Engineer: The target is an archaeal DUF4258 domain-containing protein, possibly just one domain of it, and the binder is an antibody Fv.

Target: MEIVESFHWQKKKKYRKNIEEYMIEHAIINSEHKKDLHHKNAVNATAKIPQTGKTLKVVFRKIGEQKIKLITAFYID

Starting design: VH: EVQLQQSGAELVRPGASVKLSCTASGFTITGQNMHWVKQRPEQGLEWIGRINLLYDFLEYDPSFQGKATITADTSSNTAYLELSSLTSEDTAVYYCTRMIYFDDIYKVYWGQGTSVTVSS VL: DIQMTQSPASLSASVGETVTITCRASGNVYFFLAWYQQKQGKSPQLLVYNAFSLADGVPSRFSGSGSGTQYSLKINSLQPEDFGSYYCQHVSLSGPVTFGGGTKLEVK

Co-folded model of the target and the binder:
């Protein structure tokens, strides 16, 4: 599966260095997907990250076969 | 209640193909990662692959490429495992399983298993 | 792809003993490791996830530990119902899900 970063996420990730790519991948692949209420045509996934003890939320959308666009990621607690 | 009901035991000849089914209740398989796992007699668990129909995600363990074909049908809420060119090494119990995180809680649901016996 | 090496392959113990089963990964699994119990003739059941977290209904005599590439399952004060097979599993990343080779825990 290919993950394409949004321009928004490219700017935000500079300030969120405690969010690593493997955490984002884990949430997308292994967690329940829910309709995102704040981003049009997007879904989110949440996962507890054992390394930080915090819950990560990842917002993304399907843009093709086995291809997603990563909109943003942040800890919700 | 989440349940995974698998098809009945199969007795098949070498060289044939078999298609196993796993029908879900209590949830819709669309957007779910549905996995298949093989267990040969007195042996460990071998992951075969997974399917998620929402974004066309289909992945196999390399050792099952060309042996296994995983499909799903949203209208019947059923996942399938097809095994081709059967040999004695394919004699096993085959499980379907739903492995998923609900926020901070990991849940794994197993079907009851389908026994496949390949004999001449 | 990450491979899981589980030890021991078999273990004999008596009721009331404490046992430890070890799983080593070929690369960092970032605590995304699960443990399963399988009784003969039954489907596997989740015991531990995220290396340390007990699944619902699992007795507190079970505990997980580890970091990096090495993880363990400890069973304190074995009960008769604890005999069976145990498997570790890595679930953390894209790519194949891999199981350890298993540990058969038998009554001495």
């Amino acid at each position: 599966m290919e993950i394409v970063e949004s321009f928004h996420w490219q700017k935000k990730k500079k300030y969120r260095k405690n969010i690593e790519e493997y955490m984002i991948e884990h949430a997308i692949i292994n967690s329940e997907h829910k309709k995102d209420l704040h981003h049009k045509n997007a879904v989110n996934a949440t996962a507890k990250i054992p390394q930080t003890g915090k819950t990560l939320k990842v917002v993304f959308r399907k843009i093709g076969e086995q291809k997603i666009k990563l909109i943003t990621a942040f800890y919700i607690d | 209640e989440v349940q995974l009901q698998q098809s009945g035991a199969e007795l098949v000849r070498p060289g044939a193909s078999v298609k196993l089914s796993c029908t879900a209740s209590g949830f819709t398989i669309t957007g779910q990662n549905m996995h298949w796992v093989k267990q040969r007699p007195e042996q460990g668990l071998e992951w075969i692959g997974r399917i998620n129909l929402l974004y066309d995600f289909l992945e196999y363990d390399p050792s099952f490429q060309g042996k296994a074909t995983i499909t799903a049908d949203t209208s019947s809420n059923t996942a399938y495992l097809e095994l081709s060119s059967l040999t004695s090494e394919d004699t096993a119990v085959y499980y379907c399983t739903r492995m998923i995180y609900f926020d901070d809680i990991y849940k794994v649901y197993w079907g009851q298993g389908t026994s496949v016996t390949v004999s001449s | 792809d990450i491979q899981m090496t589980q030890s021991p392959a078999s273990l004999s113990a008596s009721v009331g003993e404490t046992v430890t089963i070890t799983c080593r990964a070929s690369g960092n699994v970032y605590f995304f490791l699960a443990w399963y119990q399988q009784k003969q003739g039954k489907s596997p059941q989740l015991l531990v996830y995220n290396a340390f977290s007990l699944a619902d209904g699992v007795p507190s005599r079970f505990s997980g530990s580890g970091s990096g590439t090495q993880y363990s399952l400890k069973i304190n004060s074995l009960q008769p119902e604890d005999f069976g097979s145990y498997y570790c599993q890595h679930v953390s990343l894209s790519g194949p899900v891999t199981f350890g080779g298993g540990t058969k825990l038998e009554v001495k």

Where is the site?

Analyst: It covers a helical stretch from Tyr22 to Asn30, the following loop, and nearby strands and loops around Lys48 and Lys62. Numbering is sequential along each chain; binder residues carry VH or VL, and the rest are the target's. All structures and binding effects here are computed, with none tested by experiment.

Engineer: What does VH D103T/VL F32N do?

Analyst: VH Asp103 forms a salt bridge with Lys34 and a hydrogen bond to Thr46, while VL Phe32 lies against Tyr22, His26 and Pro50. Predicted affinity is far lower, and the variant has no reliable placement. Losing the charge pair, the hydrophobic ring or both could be responsible.

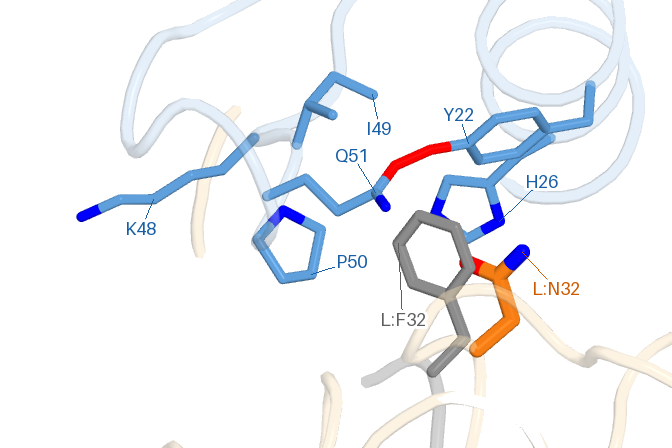
VL F32N near Tyr22, His26 and Pro50, with the old side chain gray, the new one orange and target residues blue. These views use one predicted model apiece and draw its polar contacts as dashes; some don't hold up in repeat predictions, and the text doesn't count them.

Engineer: And VH L54I/VL Y30H?

Analyst: VH Leu54 hydrogen-bonds to Lys62 through its backbone; VL Tyr30 does likewise to Gln51 and touches Tyr22. Predicted affinity is about the same. VH Ile54 keeps its bond, and VL His30 keeps only the Tyr22 contact, suggesting the Gln51 bond is dispensable.

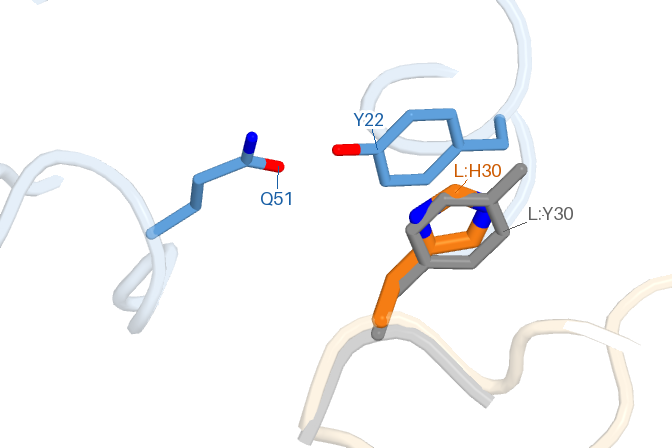
VL Y30H with Tyr22 and Gln51.

Engineer: How about VH L54V/Y101D?

Analyst: Alongside VH Leu54's bond to Lys62, VH Tyr101 contacts His26, Asn30 and Ser31 and pairs its backbone with Asn30 and Glu32. The swaps are predicted to destabilize the complex severely. No dependable pose emerges. Replacing a ring with a negative charge near Glu32 is a plausible cause, though the valine may contribute.

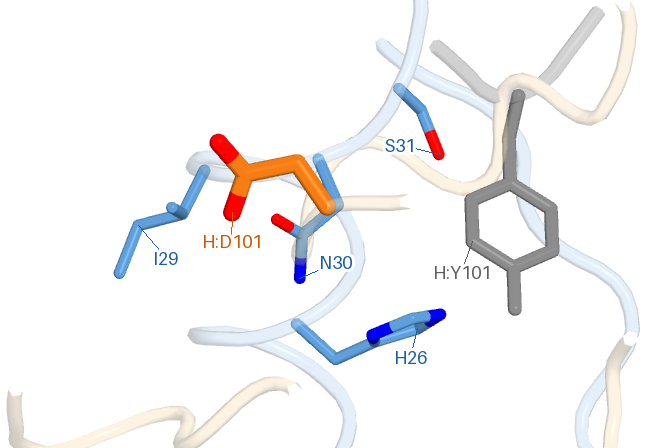
VH Y101D, laid onto the earlier design's pose, near His26, Asn30 and Ser31.

Engineer: What happens with VL Y30L/F32V?

Analyst: Both original rings touch Tyr22, with VL Tyr30 also reaching Gln51 and VL Phe32 reaching His26 and Pro50. Predicted affinity is much lower. The binding geometry is uncertain, but the smaller side chains may cover this patch poorly.

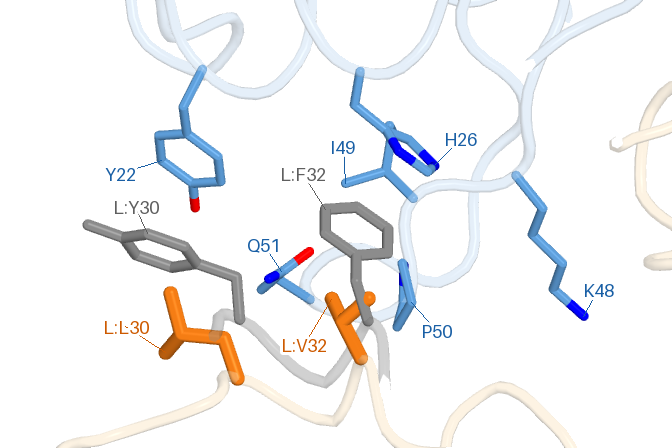
VL Y30L/F32V near Tyr22, His26, Pro50 and Gln51.

Engineer: And VL Y30L/F32T?

Analyst: This replaces the same rings beside Tyr22, and predicted affinity is again far lower. VL Leu30 still meets Tyr22 and Gln51, whereas VL Thr32 makes no lasting contact. That points to lost packing at VL 32, without isolating it. The starting sequence remains the best design so far.

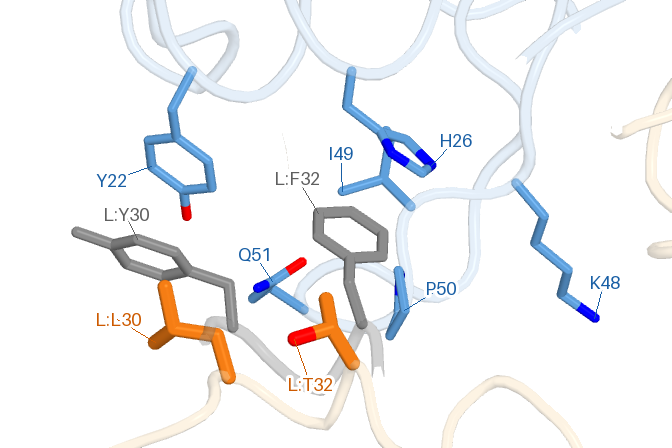
VL Y30L/F32T near Tyr22, His26, Pro50 and Gln51.

Engineer: What about VH N52H/Y55L?

Analyst: VH Asn52 has no persistent contact. VH Tyr55 rests against His33 and Lys62 and shares a backbone bond with Gln66. The variant is predicted to stabilize the complex, so both swaps carry forward. VH His52 grazes Ile29 and His33, while VH Leu55 settles among Met1, Ile28, His33 and Ile68. Leucine probably suits this largely nonpolar patch, though the credit cannot be divided.

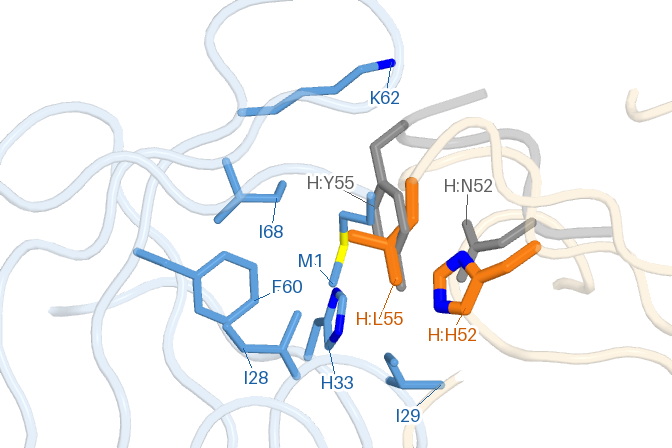
VH N52H/Y55L with Met1, Ile28, Ile29, His33 and Ile68.

Engineer: From there, VH L55I/VL F32W?

Analyst: VH Leu55 occupies that patch, and VL Phe32 covers Tyr22, His26 and Pro50. Predicted affinity barely moves. VH Ile55 retains only Met1 and Ile68, while VL Trp32 adds Ile49 and a hydrogen bond to His26. A loss and a gain may cancel.

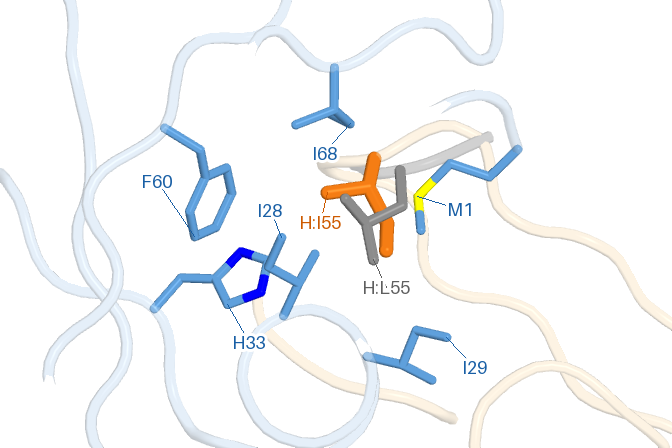
VH L55I with Met1, Ile28, His33 and Ile68.

Engineer: What comes of VH L54W/VL F31M?

Analyst: VH Leu54 offers just its backbone bond to Lys62, and VL Phe31 touches Pro50 and Gln51. Predicted affinity is higher, making this the best design so far. VH Trp54 keeps the bond and spreads across His33, Val43, Phe60, Lys62 and Ile68; VL Met31 preserves the old contacts. The broad indole likely buries surface that leucine leaves uncovered, though methionine may help too.

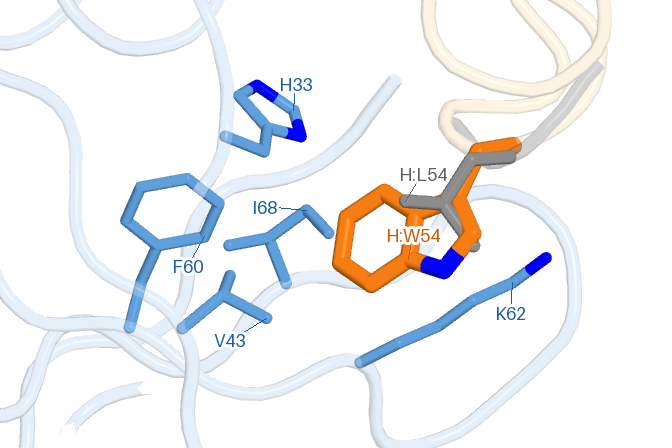
VH L54W with His33, Val43, Phe60, Lys62 and Ile68.

Engineer: And VH D104N/VL Y30R?

Analyst: VH Asp104 touches Lys48 and hydrogen-bonds to Thr55; VL Tyr30 meets Tyr22 and Gln51. Predicted affinity is essentially unchanged. VH Asn104 only rests against Thr55, and VL Arg30 keeps the Tyr22 contact and backbone bond to Gln51. Neither the acid nor the ring appears essential.

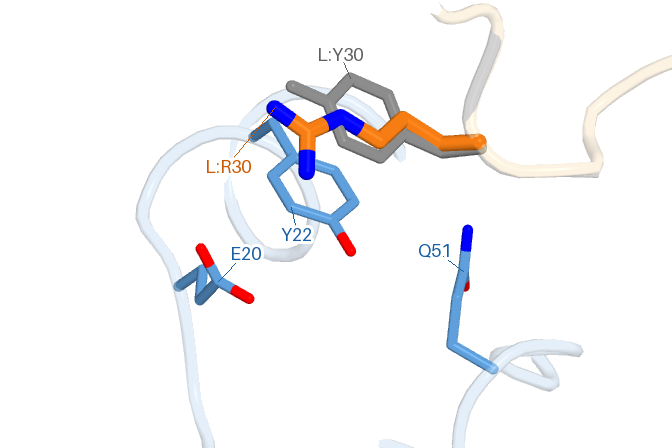
VL Y30R with Glu20, Tyr22 and Gln51.

Engineer: How does VH H52V/Y101H fare?

Analyst: VH His52 skims Ile29 and His33, while VH Tyr101 lies along His26, Asn30 and Ser31. The complex is predicted to be about as stable. VH Val52 remains marginal. VH His101 preserves the packing and backbone pairing, adding Ala47 and a hydrogen bond to His26, so a smaller ring seems adequate.

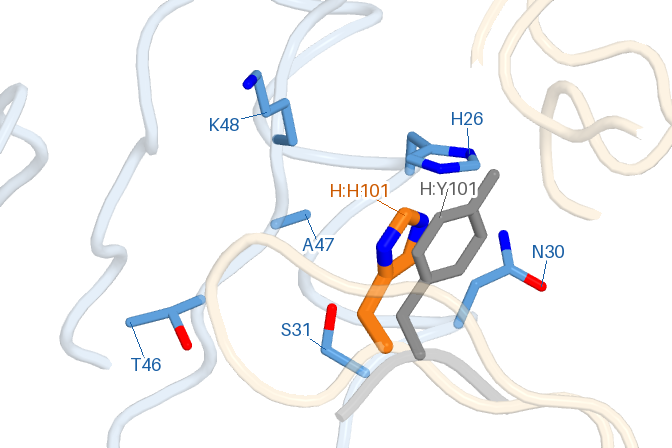
VH Y101H with His26, Asn30, Ser31 and Ala47.

Engineer: What about VH D56V/VL V91M?

Analyst: VH Asp56 forms a salt bridge with Lys62 and hydrogen-bonds to Gln66's backbone; VL Val91 brushes His26 and Asn30. Predicted affinity holds level. VH Val56 merely touches Gln66, and VL Met91 stays peripheral. The salt bridge may be worth little, as is common where water competes for the charges.

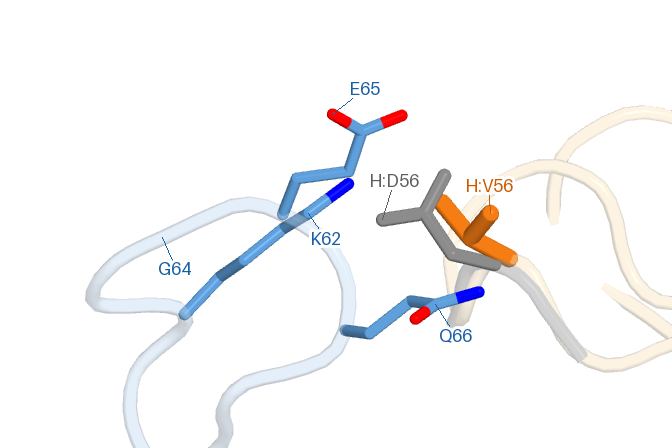
VH D56V with Lys62, Glu65 and Gln66.

Engineer: And VH L55V/VL F32I?

Analyst: VH Leu55 contacts Met1, Ile28, His33 and Ile68, and VL Phe32 contacts Tyr22, His26 and Pro50. There is little change in predicted affinity. VL Ile32 keeps those partners, suggesting that sufficient nonpolar bulk can replace the ring. VH Val55 reaches only Met1, and the contacts don't explain why that is tolerated.

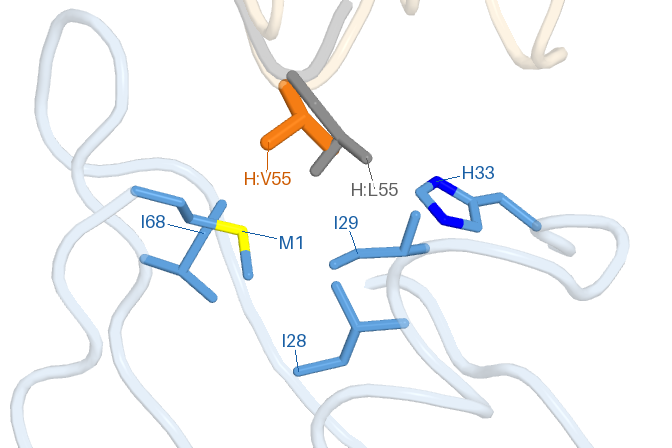
VH L55V with Met1, Ile28, His33 and Ile68.

Engineer: What does VH Y101P/VL Y30I do?

Analyst: VH Tyr101 supplies packing and backbone bonds to Asn30 and Glu32, and VL Tyr30 meets Tyr22 and Gln51. This pair is predicted to destabilize the complex greatly. VL Ile30 still reaches both partners, but VH Pro101 loses sustained contact. Proline lacks both an aromatic ring and a backbone NH, making it the likelier cause.

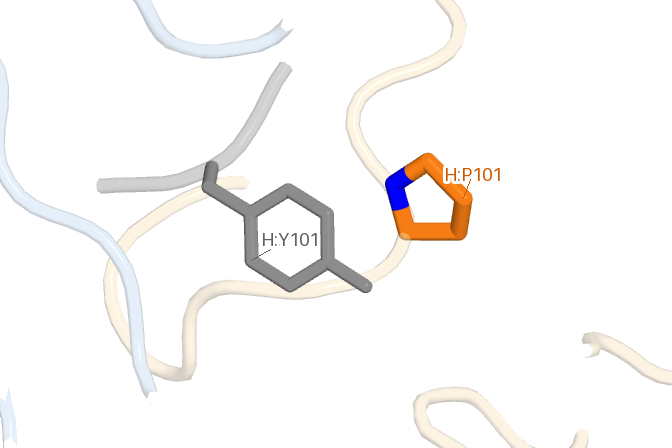
VH Y101P, with the old binder laid onto the new pose and no target residue close enough to draw.

Engineer: How about VH T30A/F102S?

Analyst: VH Thr30 has no regular partner, and VH Phe102 leans against Glu32. Predicted affinity stays similar. VH Ala30 is also disengaged, while VH Ser102 touches and hydrogen-bonds to Glu32, perhaps making up for the ring.

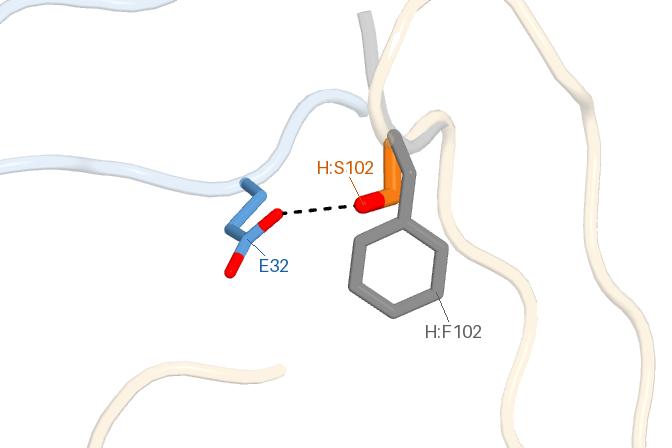
VH F102S with Glu32.

Engineer: And VH D104P/VL L93P?

Analyst: VH Asp104 contacts Lys48 and Thr55, and VL Leu93 touches Tyr22 and His26. Predicted affinity is higher, and both swaps are kept. VH Pro104 meets Thr46, Ala47 and Thr55 and forms a backbone bond with Lys48. VL Pro93 adds Glu25, and VH Tyr101 gains Ala47 and a hydrogen bond to His26. The prolines may hold their loops in favorable shapes, but neither is tested alone.

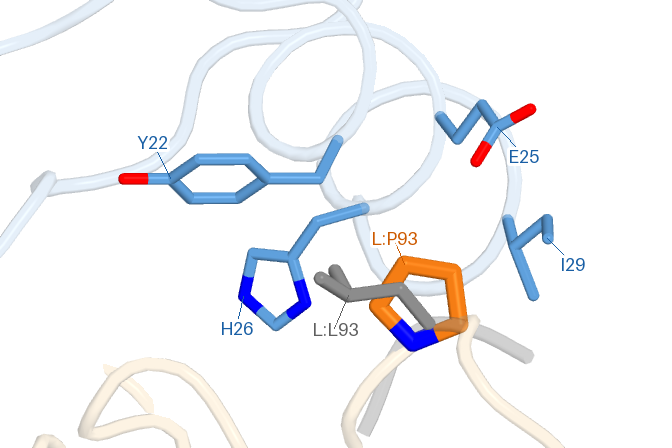
VL L93P with Tyr22, Glu25, His26 and Ile29.

Engineer: Which design is best overall?

Analyst: That last variant, which combines VH N52H/L54W/Y55L/D104P with VL F31M/L93P. Its predicted affinity is far higher than the starting design's, and its interface is modeled with confidence.

Final design: VH: EVQLQQSGAELVRPGASVKLSCTASGFTITGQNMHWVKQRPEQGLEWIGRIHLWLDFLEYDPSFQGKATITADTSSNTAYLELSSLTSEDTAVYYCTRMIYFDPIYKVYWGQGTSVTVSS VL: DIQMTQSPASLSASVGETVTITCRASGNVYMFLAWYQQKQGKSPQLLVYNAFSLADGVPSRFSGSGSGTQYSLKINSLQPEDFGSYYCQHVSPSGPVTFGGGTKLEVK

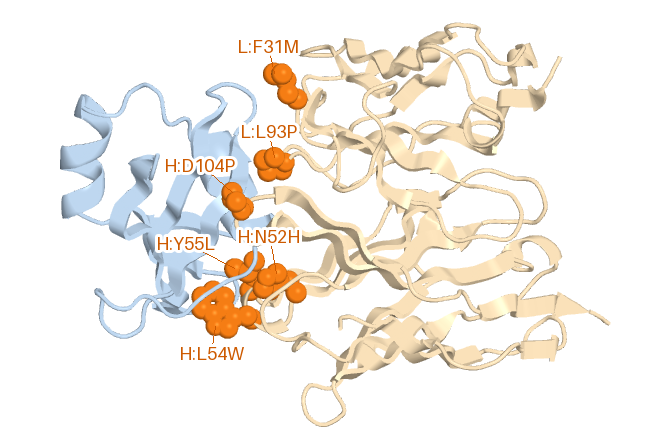
The final complex, with the target pale blue, the binder pale orange and side chains that differ from the start as orange spheres.

Engineer: So what does this target want from a binder?

Analyst: The predictions favor a tyrosine or histidine ring at VH 101, with its backbone paired to Asn30 and Glu32, and a sizable hydrophobic residue at VL 32 against Tyr22, His26 and Pro50. They also favor tryptophan at VH 54 and an aliphatic residue at VH 55, covering the surface around His33 and Ile68, plus prolines at VH 104 and VL 93. VH Asp103's salt bridge to Lys34 is prudent to keep, while VH 56 and VH 102 look more forgiving.

Because the swaps come in pairs, individual preferences are inferences. On that basis, the predictions argue against aspartate or proline at VH 101, and against asparagine, threonine or valine at VL 32.